# Designing a nanobody against holo-[acyl-carrier-protein] synthase

The target is holo-[acyl-carrier-protein] synthase from the Terrabacteria group: MIYGIGIDITNIDRFKALHNPTSFIKKVLTDKEQAELAGKSGQRAYEFLAGHFSVKESYSKAYGTGLGKKLNFQDIEVEYDDNGRPVISNHPFAGVAHVSISHSKHHVVTQVILEGD

The starting nanobody, numbered sequentially along its chain: DVQLVESGGGLVQAGGSLRLSCAASGFTFSSASMYWGRQAPGKGREWVSFISASGSSTAYASSVKGRFTISRDNAKNTLYLQMNNLKPEDTALYYCAKINENWNLEAQPSWGQGTQVTVSS

This is the structural model for those sequences.
């Protein structure tokens, strides 16, 4: 049974103009995700950050709460499997979280589907 | 000033083991999350493993999971990577790093000299 569906489109270039990138990164990414970001720079780093931000936005829409007191960025962790496919490895929903990420040069689009009983 | 010195690399046959060490100075090691990365010939940089400041949380790249173990000794300011069942594709320059407190996404990540691991078939 589909519990919820969330979609997000995010402009990658906005992350090039962040006033305080350190604060944003520490808010949005888990420690494990920050470790993965630490090896990247330039466009690849911005795509990584935008993608993870967008997935967590899509998750919050599918969950129905938005991001805030009930659902924090840190409650959601994204990993990549051996084939490079995104997986939501940690999240509060008691069912399955499905995710897809697509990029253009300037935008990332993500979708999350939460599937329960 | 922050210094990270890697050691323990070398030439090893496939299936063998190596233990890398990273001696840390110039910062409060016990308060920093740490990671190992590697760069293979002709390839980009790849993160390998992460460990939290306390050592209670670890993560691994899928290509090394189950074969590599990250650990730390906060009393000795030393980070370790135990590498078992080594494969030719593990051949790379291995480096350690701490998680930056101030992010600059335009700057290339800083690398120490690293320690070379070469796995022969």
């Amino acid at each position: 049974m589909i519990y919820g569906i969330g979609i997000d489109i995010t402009n990658i270039d906005r992350f090039k103009a962040l006033h305080n990138p350190t604060s944003f990164i520490k808010k949005v990414l888990t420690d494990k995700e920050q470790a993965e970001l630490a090896g990247k720079s330039g466009q690849r780093a911005y795509e990584f950050l935008a993608g993870h931000f967008s997935v967590k936005e899509s998750y919050s829409k599918a969950y129905g709460t938005g991001l805030g007191k009930k659902l924090n960025f840190q409650d959601i962790e994204v990993e990549y499997d051996d084939n490079g496919r995104p997986v939501i490895s940690n999240h509060p929903f008691a069912g399955v979280a499905h995710v897809s990420i697509s990029h253009s040069k300037h935008h990332v689009v993500t979708q999350v589907i939460l599937e329960g009983d | 000033d922050v210094q990270l010195v890697e050691s323990g690399g070398g030439l090893v046959q496939a299936g063998g083991s190596l233990r890398l060490s990273c001696a840390a100075s110039g910062f409060t090691f016990s308060s920093a999350s740490m990671y190992w990365g590697r760069q293979a010939p002709g390839k980009g940089r790849e993160w390998v493993s992460f460990i939290s400041a306390s050592g209670s949380s670890t993560a691994y790249a899928s290509s090394v999971k189950g074969r590599f173990t990250i650990s730390r000794d906060n009393a000795k300011n030393t980070l370790y990577l135990q590498m078992n069942n080594l494969k030719p594709e593990d051949t790379a320059l291995y480096y350690c790093a701490k998680i930056n407190e101030n992010w600059n996404l335009e700057a290339q990540p800083s690398w120490g000299q690293g320690t070379q691991v070469t796995v022969s078939s």

Nothing here is measured: every structure and effect on binding is a prediction model's guess, presumably a sensible one.

1. What does phenylalanine in place of Trp103 do in the binder's CDR3 loop? Predicted affinity falls. Both residues make a backbone hydrogen bond to target Thr22 and lie against Thr22, Ile25, Gln34 and Leu37, but only tryptophan reaches target Ala38. The smaller ring probably covers too little of this helical surface.

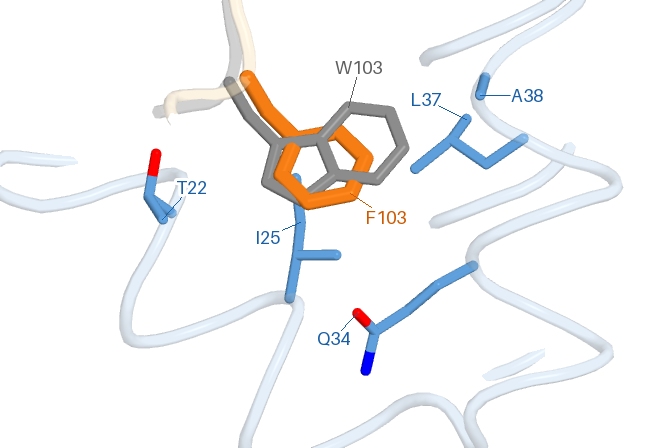
Phenylalanine (orange) in place of binder Trp103 (gray), with target Thr22, Ile25, Gln34, Leu37 and Ala38 in blue. Only one of the repeated predictions is pictured each time, with dashes for its possible hydrogen bonds; a bond that most other predictions lack is treated as absent in the text.

2. What if that same phenylalanine comes with aspartate in place of binder Asn102? The pair also makes a poorer predicted binder than the parent, still the starting design. Asn102 only grazes target Thr22, and the variant cannot be placed reliably, so contacts cannot tell us what aspartate contributes.

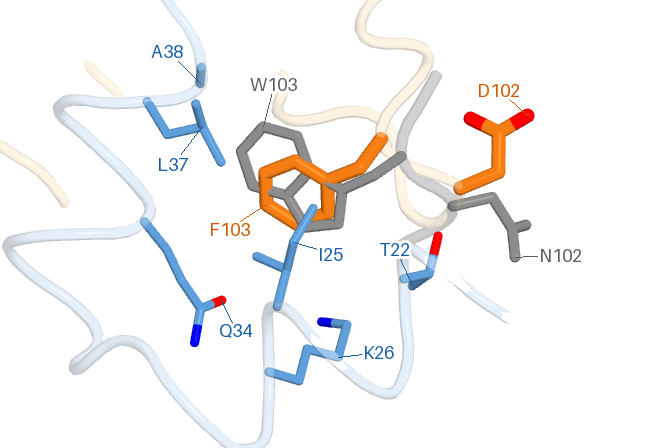
Aspartate and phenylalanine at binder positions 102 and 103, with target residues including Thr22, Lys26 and Gln34.

3. How does aspartate in place of Phe50, in the binder's CDR2, fare? Computed binding goes down sharply, and no trustworthy pose emerges. The parent's ring rests on target Asp31 and Ala35. Aspartate would remove that packing and bring a negative charge near another, a likely source of repulsion.

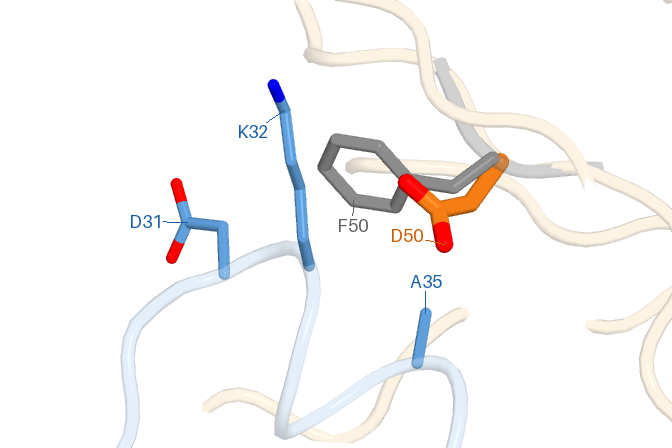
Aspartate in place of Phe50, overlaid on the parent's pose beside target Asp31, Lys32 and Ala35.

4. Can the binder use glutamine in place of Leu105 in CDR3? The modelled interaction gets much weaker, leaving the pose uncertain. Leucine sits among target Ile25, Leu37, Ala45 and Tyr46, while its backbone hydrogen-bonds to that of Gly42. A polar amide is presumably costly to bury in such greasy surroundings.

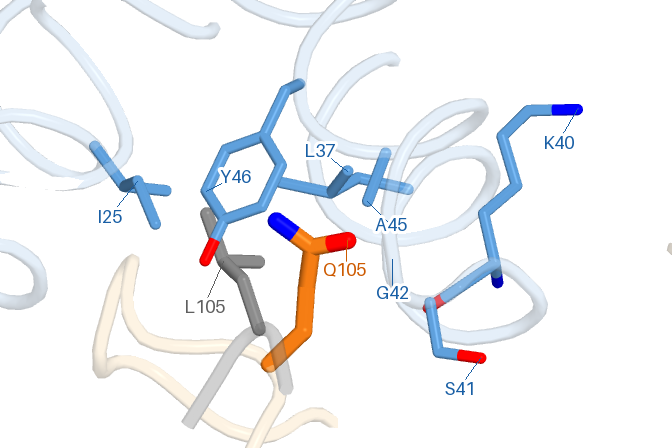
Glutamine in place of Leu105, overlaid on the parent's pose near target Ile25, Leu37, Ala45 and Tyr46.

5. What happens with glycine in place of Tyr35 in the binder's CDR1? This mutation is predicted to destabilize the complex. Tyrosine's contact with target Ala38 disappears and the nanobody shifts: binder Trp47 leaves target Glu36, binder Phe50 leaves target Asp31, and binder Ala59 slides from target Lys32 to Ala35. The ring may help seat its neighbors.

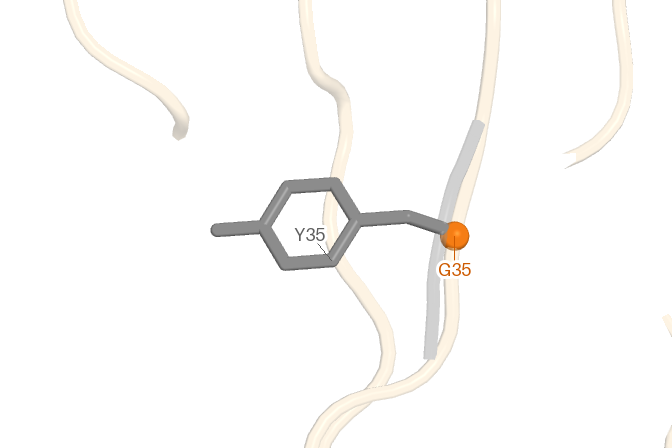
Glycine in place of Tyr35, with the parent overlaid on the variant's pose.

6. How about leucine in place of Glu106 in the binder's CDR3? Predicted affinity falls steeply, with no dependable pose to inspect. Glutamate both leans on target Tyr46 and hydrogen-bonds to it. Leucine's side chain cannot form such a bond, which may explain the loss.

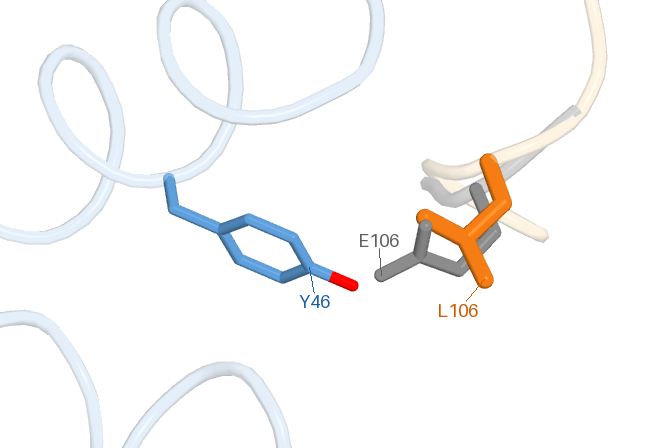
Leucine in place of Glu106, beside target Tyr46.

7. What comes of arginine in place of Asn100 together with phenylalanine in place of Asn102, both in CDR3? Computed binding goes up, and this variant becomes the parent. Binder Asn100 has no lasting partner, whereas Arg100 hydrogen-bonds through its backbone to target Lys26. Position 102 still only brushes target Thr22. Elsewhere, binder Ser33 gains packing and a hydrogen bond with target Asp31, and target Ala35 trades binder Phe50 for Tyr35. Neither mutation can be credited alone.

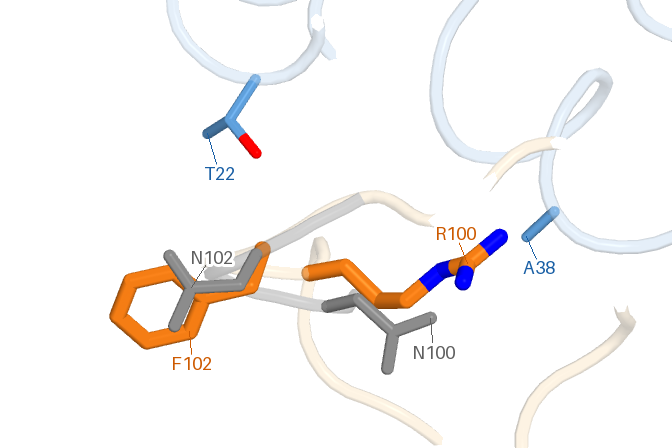
Arginine and phenylalanine at binder positions 100 and 102, with target Thr22 and Ala38.

8. Does the binder benefit from leucine in place of Ile99 plus tryptophan in place of Phe102? No, the modelled interaction gets weaker. Isoleucine fits against target Asp31, Gln34 and Ala35, while leucine merely skims Gln34 and Ala38, and tryptophan stays at the fringe of Thr22. Binder Ser33 and Phe50 lose target Asp31 and Lys32, respectively. New contacts around target Gly39 and Lys40 apparently fail to compensate, though the two mutations' effects cannot be separated.

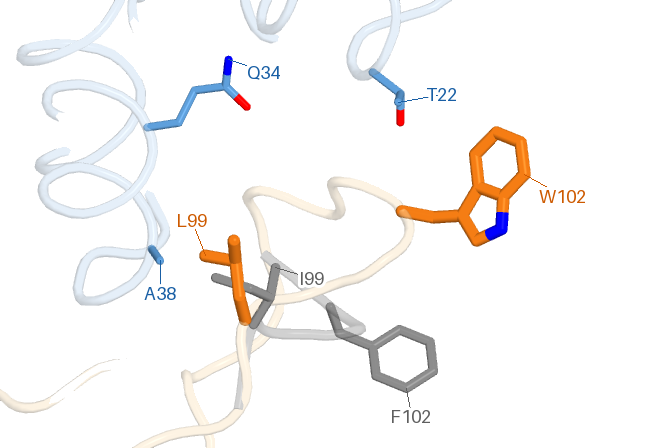
Leucine and tryptophan at binder positions 99 and 102, with the parent overlaid, near target Thr22, Gln34 and Ala38.

9. What does tryptophan in place of binder Phe50 do? It makes a far poorer predicted binder. In the current parent, phenylalanine touches target Asp31 and Lys32; tryptophan touches Asp31 and Ala35. The bigger ring may fit awkwardly, but this modest exchange does not explain so large a drop.

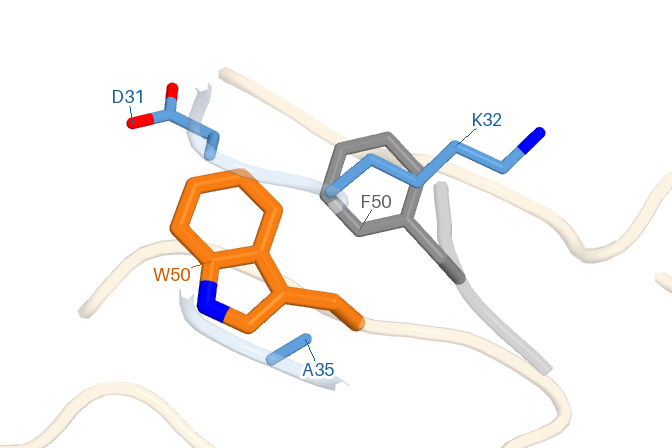
Tryptophan in place of Phe50, with target Asp31, Lys32 and Ala35.

10. How does lysine in place of Ala107 in the binder's CDR3 fare? Predicted affinity rises, and the mutation is carried forward. Both residues make only glancing contact with Ser41 in a target loop. A flexible, charged side chain generally suits an interface's watery edge, but the contacts offer no explanation for the gain.

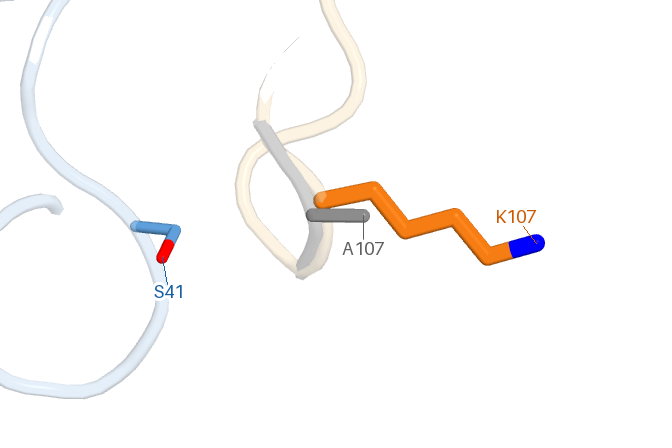
Lysine in place of Ala107, beside target Ser41.

11. And lysine in place of binder Arg100? Computed binding goes down a long way. The backbone hydrogen bond to target Lys26 gives way to packing against Thr22, while binder Ser33 releases target Asp31 and binder Phe50 releases target Lys32. Lysine and arginine are both positive, so charge alone seems insufficient here.

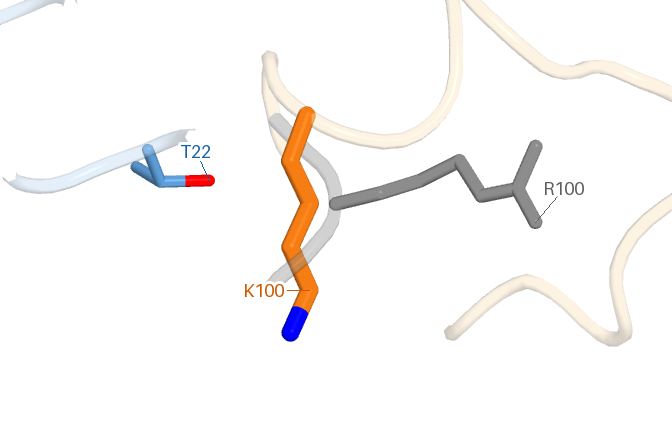
Lysine in place of Arg100 near target Thr22, with the parent overlaid on the variant's pose.

12. What about proline in place of binder Arg100? It is predicted to stabilize the complex, giving a new parent. The backbone hydrogen bond to target Lys26 survives, and binder Trp103 gains one to target Gln34. Proline has no backbone NH, but its carbonyl can still accept a hydrogen bond. This position probably matters for loop shape, which proline's ring may steady.

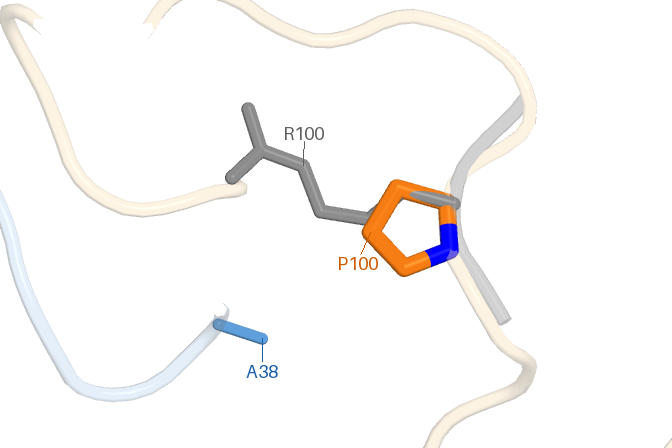
Proline in place of Arg100, with target Ala38.

13. What follows from serine in place of Leu105 and tryptophan in place of Gln108 in the binder? The modelled interaction gets far weaker, and the nanobody adopts a different pose. Leucine's hydrophobic contacts vanish, as do glutamine's packing against target Gly39 and its hydrogen bond to that residue's backbone. Neither newcomer finds a stable partner, and either could contribute to the loss.

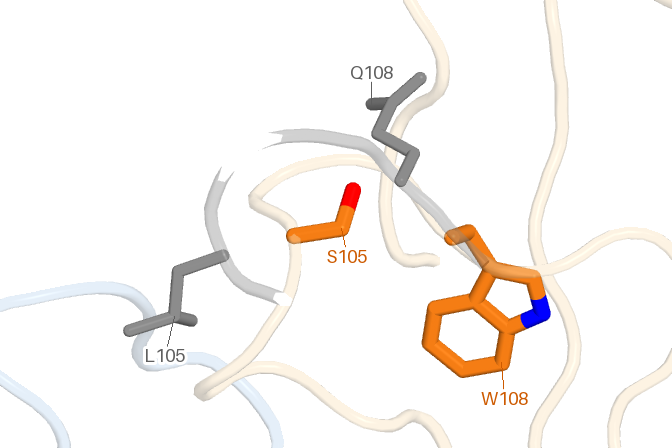
Serine and tryptophan at binder positions 105 and 108, with the parent overlaid on the variant's pose.

14. Does phenylalanine in place of binder Ile99 suit the site? Predicted affinity falls heavily. The ring keeps target Gln34 and Ala35 but loses Asp31, which also parts from binder Ser33. Binder Tyr35 leaves target Ala35, although binder Gln108 gains a hydrogen bond to target Ser41. Isoleucine's compact, branched shape seems to fit this helix better.

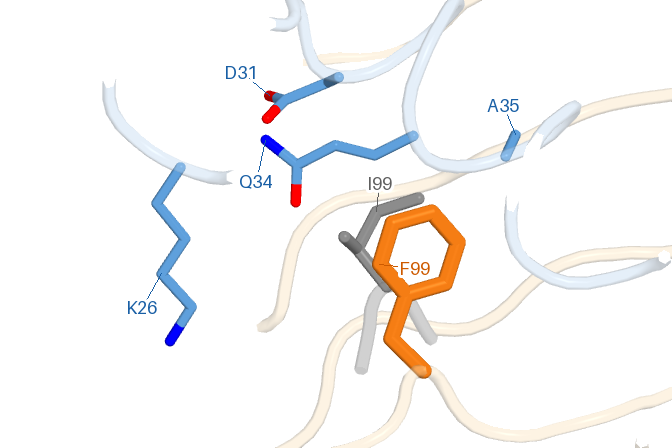
Phenylalanine in place of Ile99, with target Lys26, Asp31, Gln34 and Ala35.

15. How does tyrosine in place of binder Trp103 compare? The variant is a poorer predicted binder. Tyrosine preserves the hydrogen bonds to target Thr22 and Gln34 and most of the packing but, like phenylalanine, misses target Ala38. That shared loss suggests the reach of tryptophan's double ring matters.

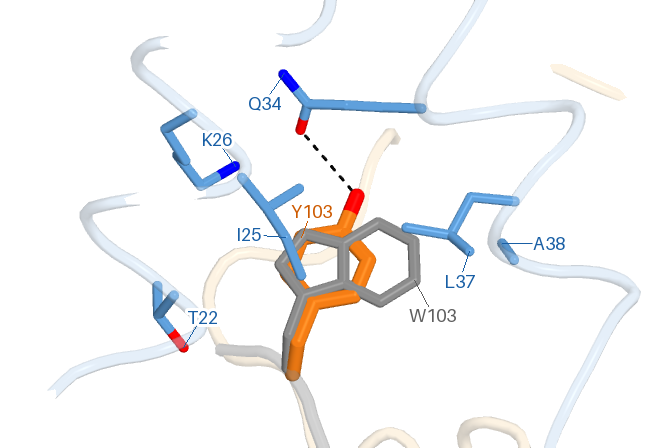
Tyrosine in place of Trp103, with target residues including Thr22, Gln34 and Ala38.

16. What happens with tyrosine in place of binder Leu105? Computed binding goes down sharply. Tyrosine reaches target Phe15, Pro21 and Leu49 and hydrogen-bonds to the Phe15 backbone, but gives up Leu37. Binder Gln108 gains a hydrogen bond to target Ser41, yet binder Ser33 loses target Asp31 and binder Trp103 loses its bond to target Gln34. Accommodating the ring may disturb the wider interface.

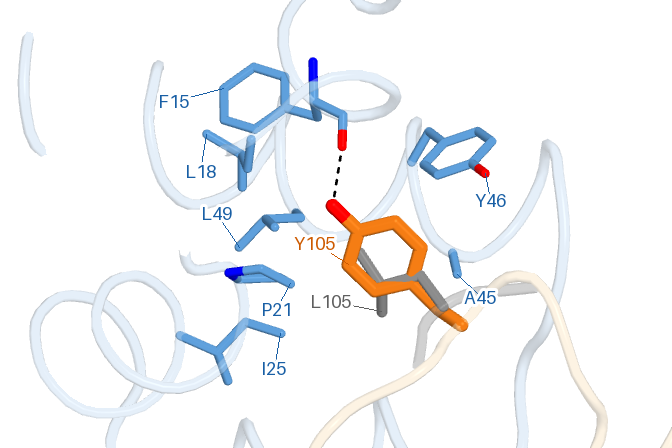
Tyrosine in place of Leu105, with target residues including Phe15, Pro21, Tyr46 and Leu49.

17. And asparagine in place of binder Leu105? It is predicted to destabilize the complex greatly, and the nanobody has no reliable placement. Asparagine is close to leucine in size but polar, so it probably shares glutamine's mismatch with the patch around target Ile25 and Leu37.

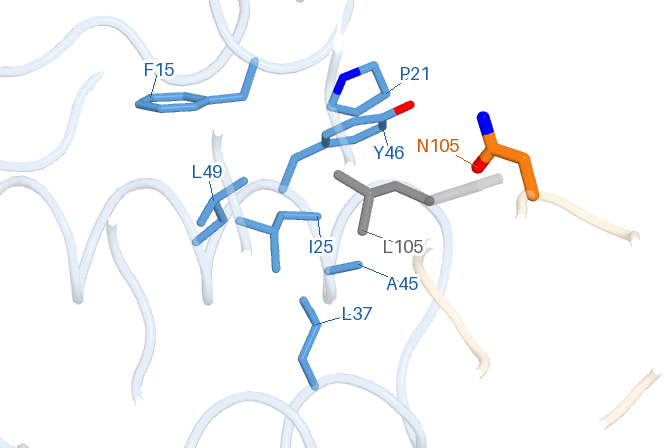
Asparagine in place of Leu105, overlaid on the parent's pose near target Ile25, Leu37, Ala45 and Tyr46.

The best design is variant 12, a far better predicted binder than the start. It carries proline in place of Asn100, phenylalanine in place of Asn102 and lysine in place of Ala107: DVQLVESGGGLVQAGGSLRLSCAASGFTFSSASMYWGRQAPGKGREWVSFISASGSSTAYASSVKGRFTISRDNAKNTLYLQMNNLKPEDTALYYCAKIPEFWNLEKQPSWGQGTQVTVSS

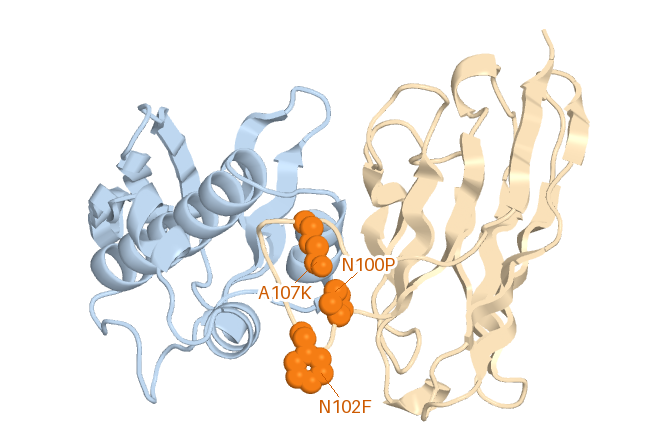
The final complex, with the target pale blue, the binder pale orange and the mutated side chains as orange spheres.

So what does this target want? The predictions favor a CDR3 that fits closely against its helices. Binder position 105 needs a medium-sized hydrophobic side chain, leucine, for target Ile25, Leu37, Ala45 and Tyr46. Binder position 103 does best with tryptophan, spanning target Thr22 to Ala38, and position 99 with isoleucine against target Asp31, Gln34 and Ala35. Outside CDR3, the binder's aromatic Tyr35 and Phe50 supply further packing.

The favored polar contacts join binder Glu106 to target Tyr46, binder Ser33 to target Asp31, and the backbone of binder position 100 to target Lys26, with proline the best residue tried there. Lysine is preferred over alanine at binder position 107, for reasons that remain unclear.

On the binder, the predictions argue against polar residues at 105, aspartate at 50, leucine at 106, lysine at 100, glycine at 35 and smaller rings at 103. They also discourage extra bulk at 50, 99 and 105, even when a larger side chain touches more of the target.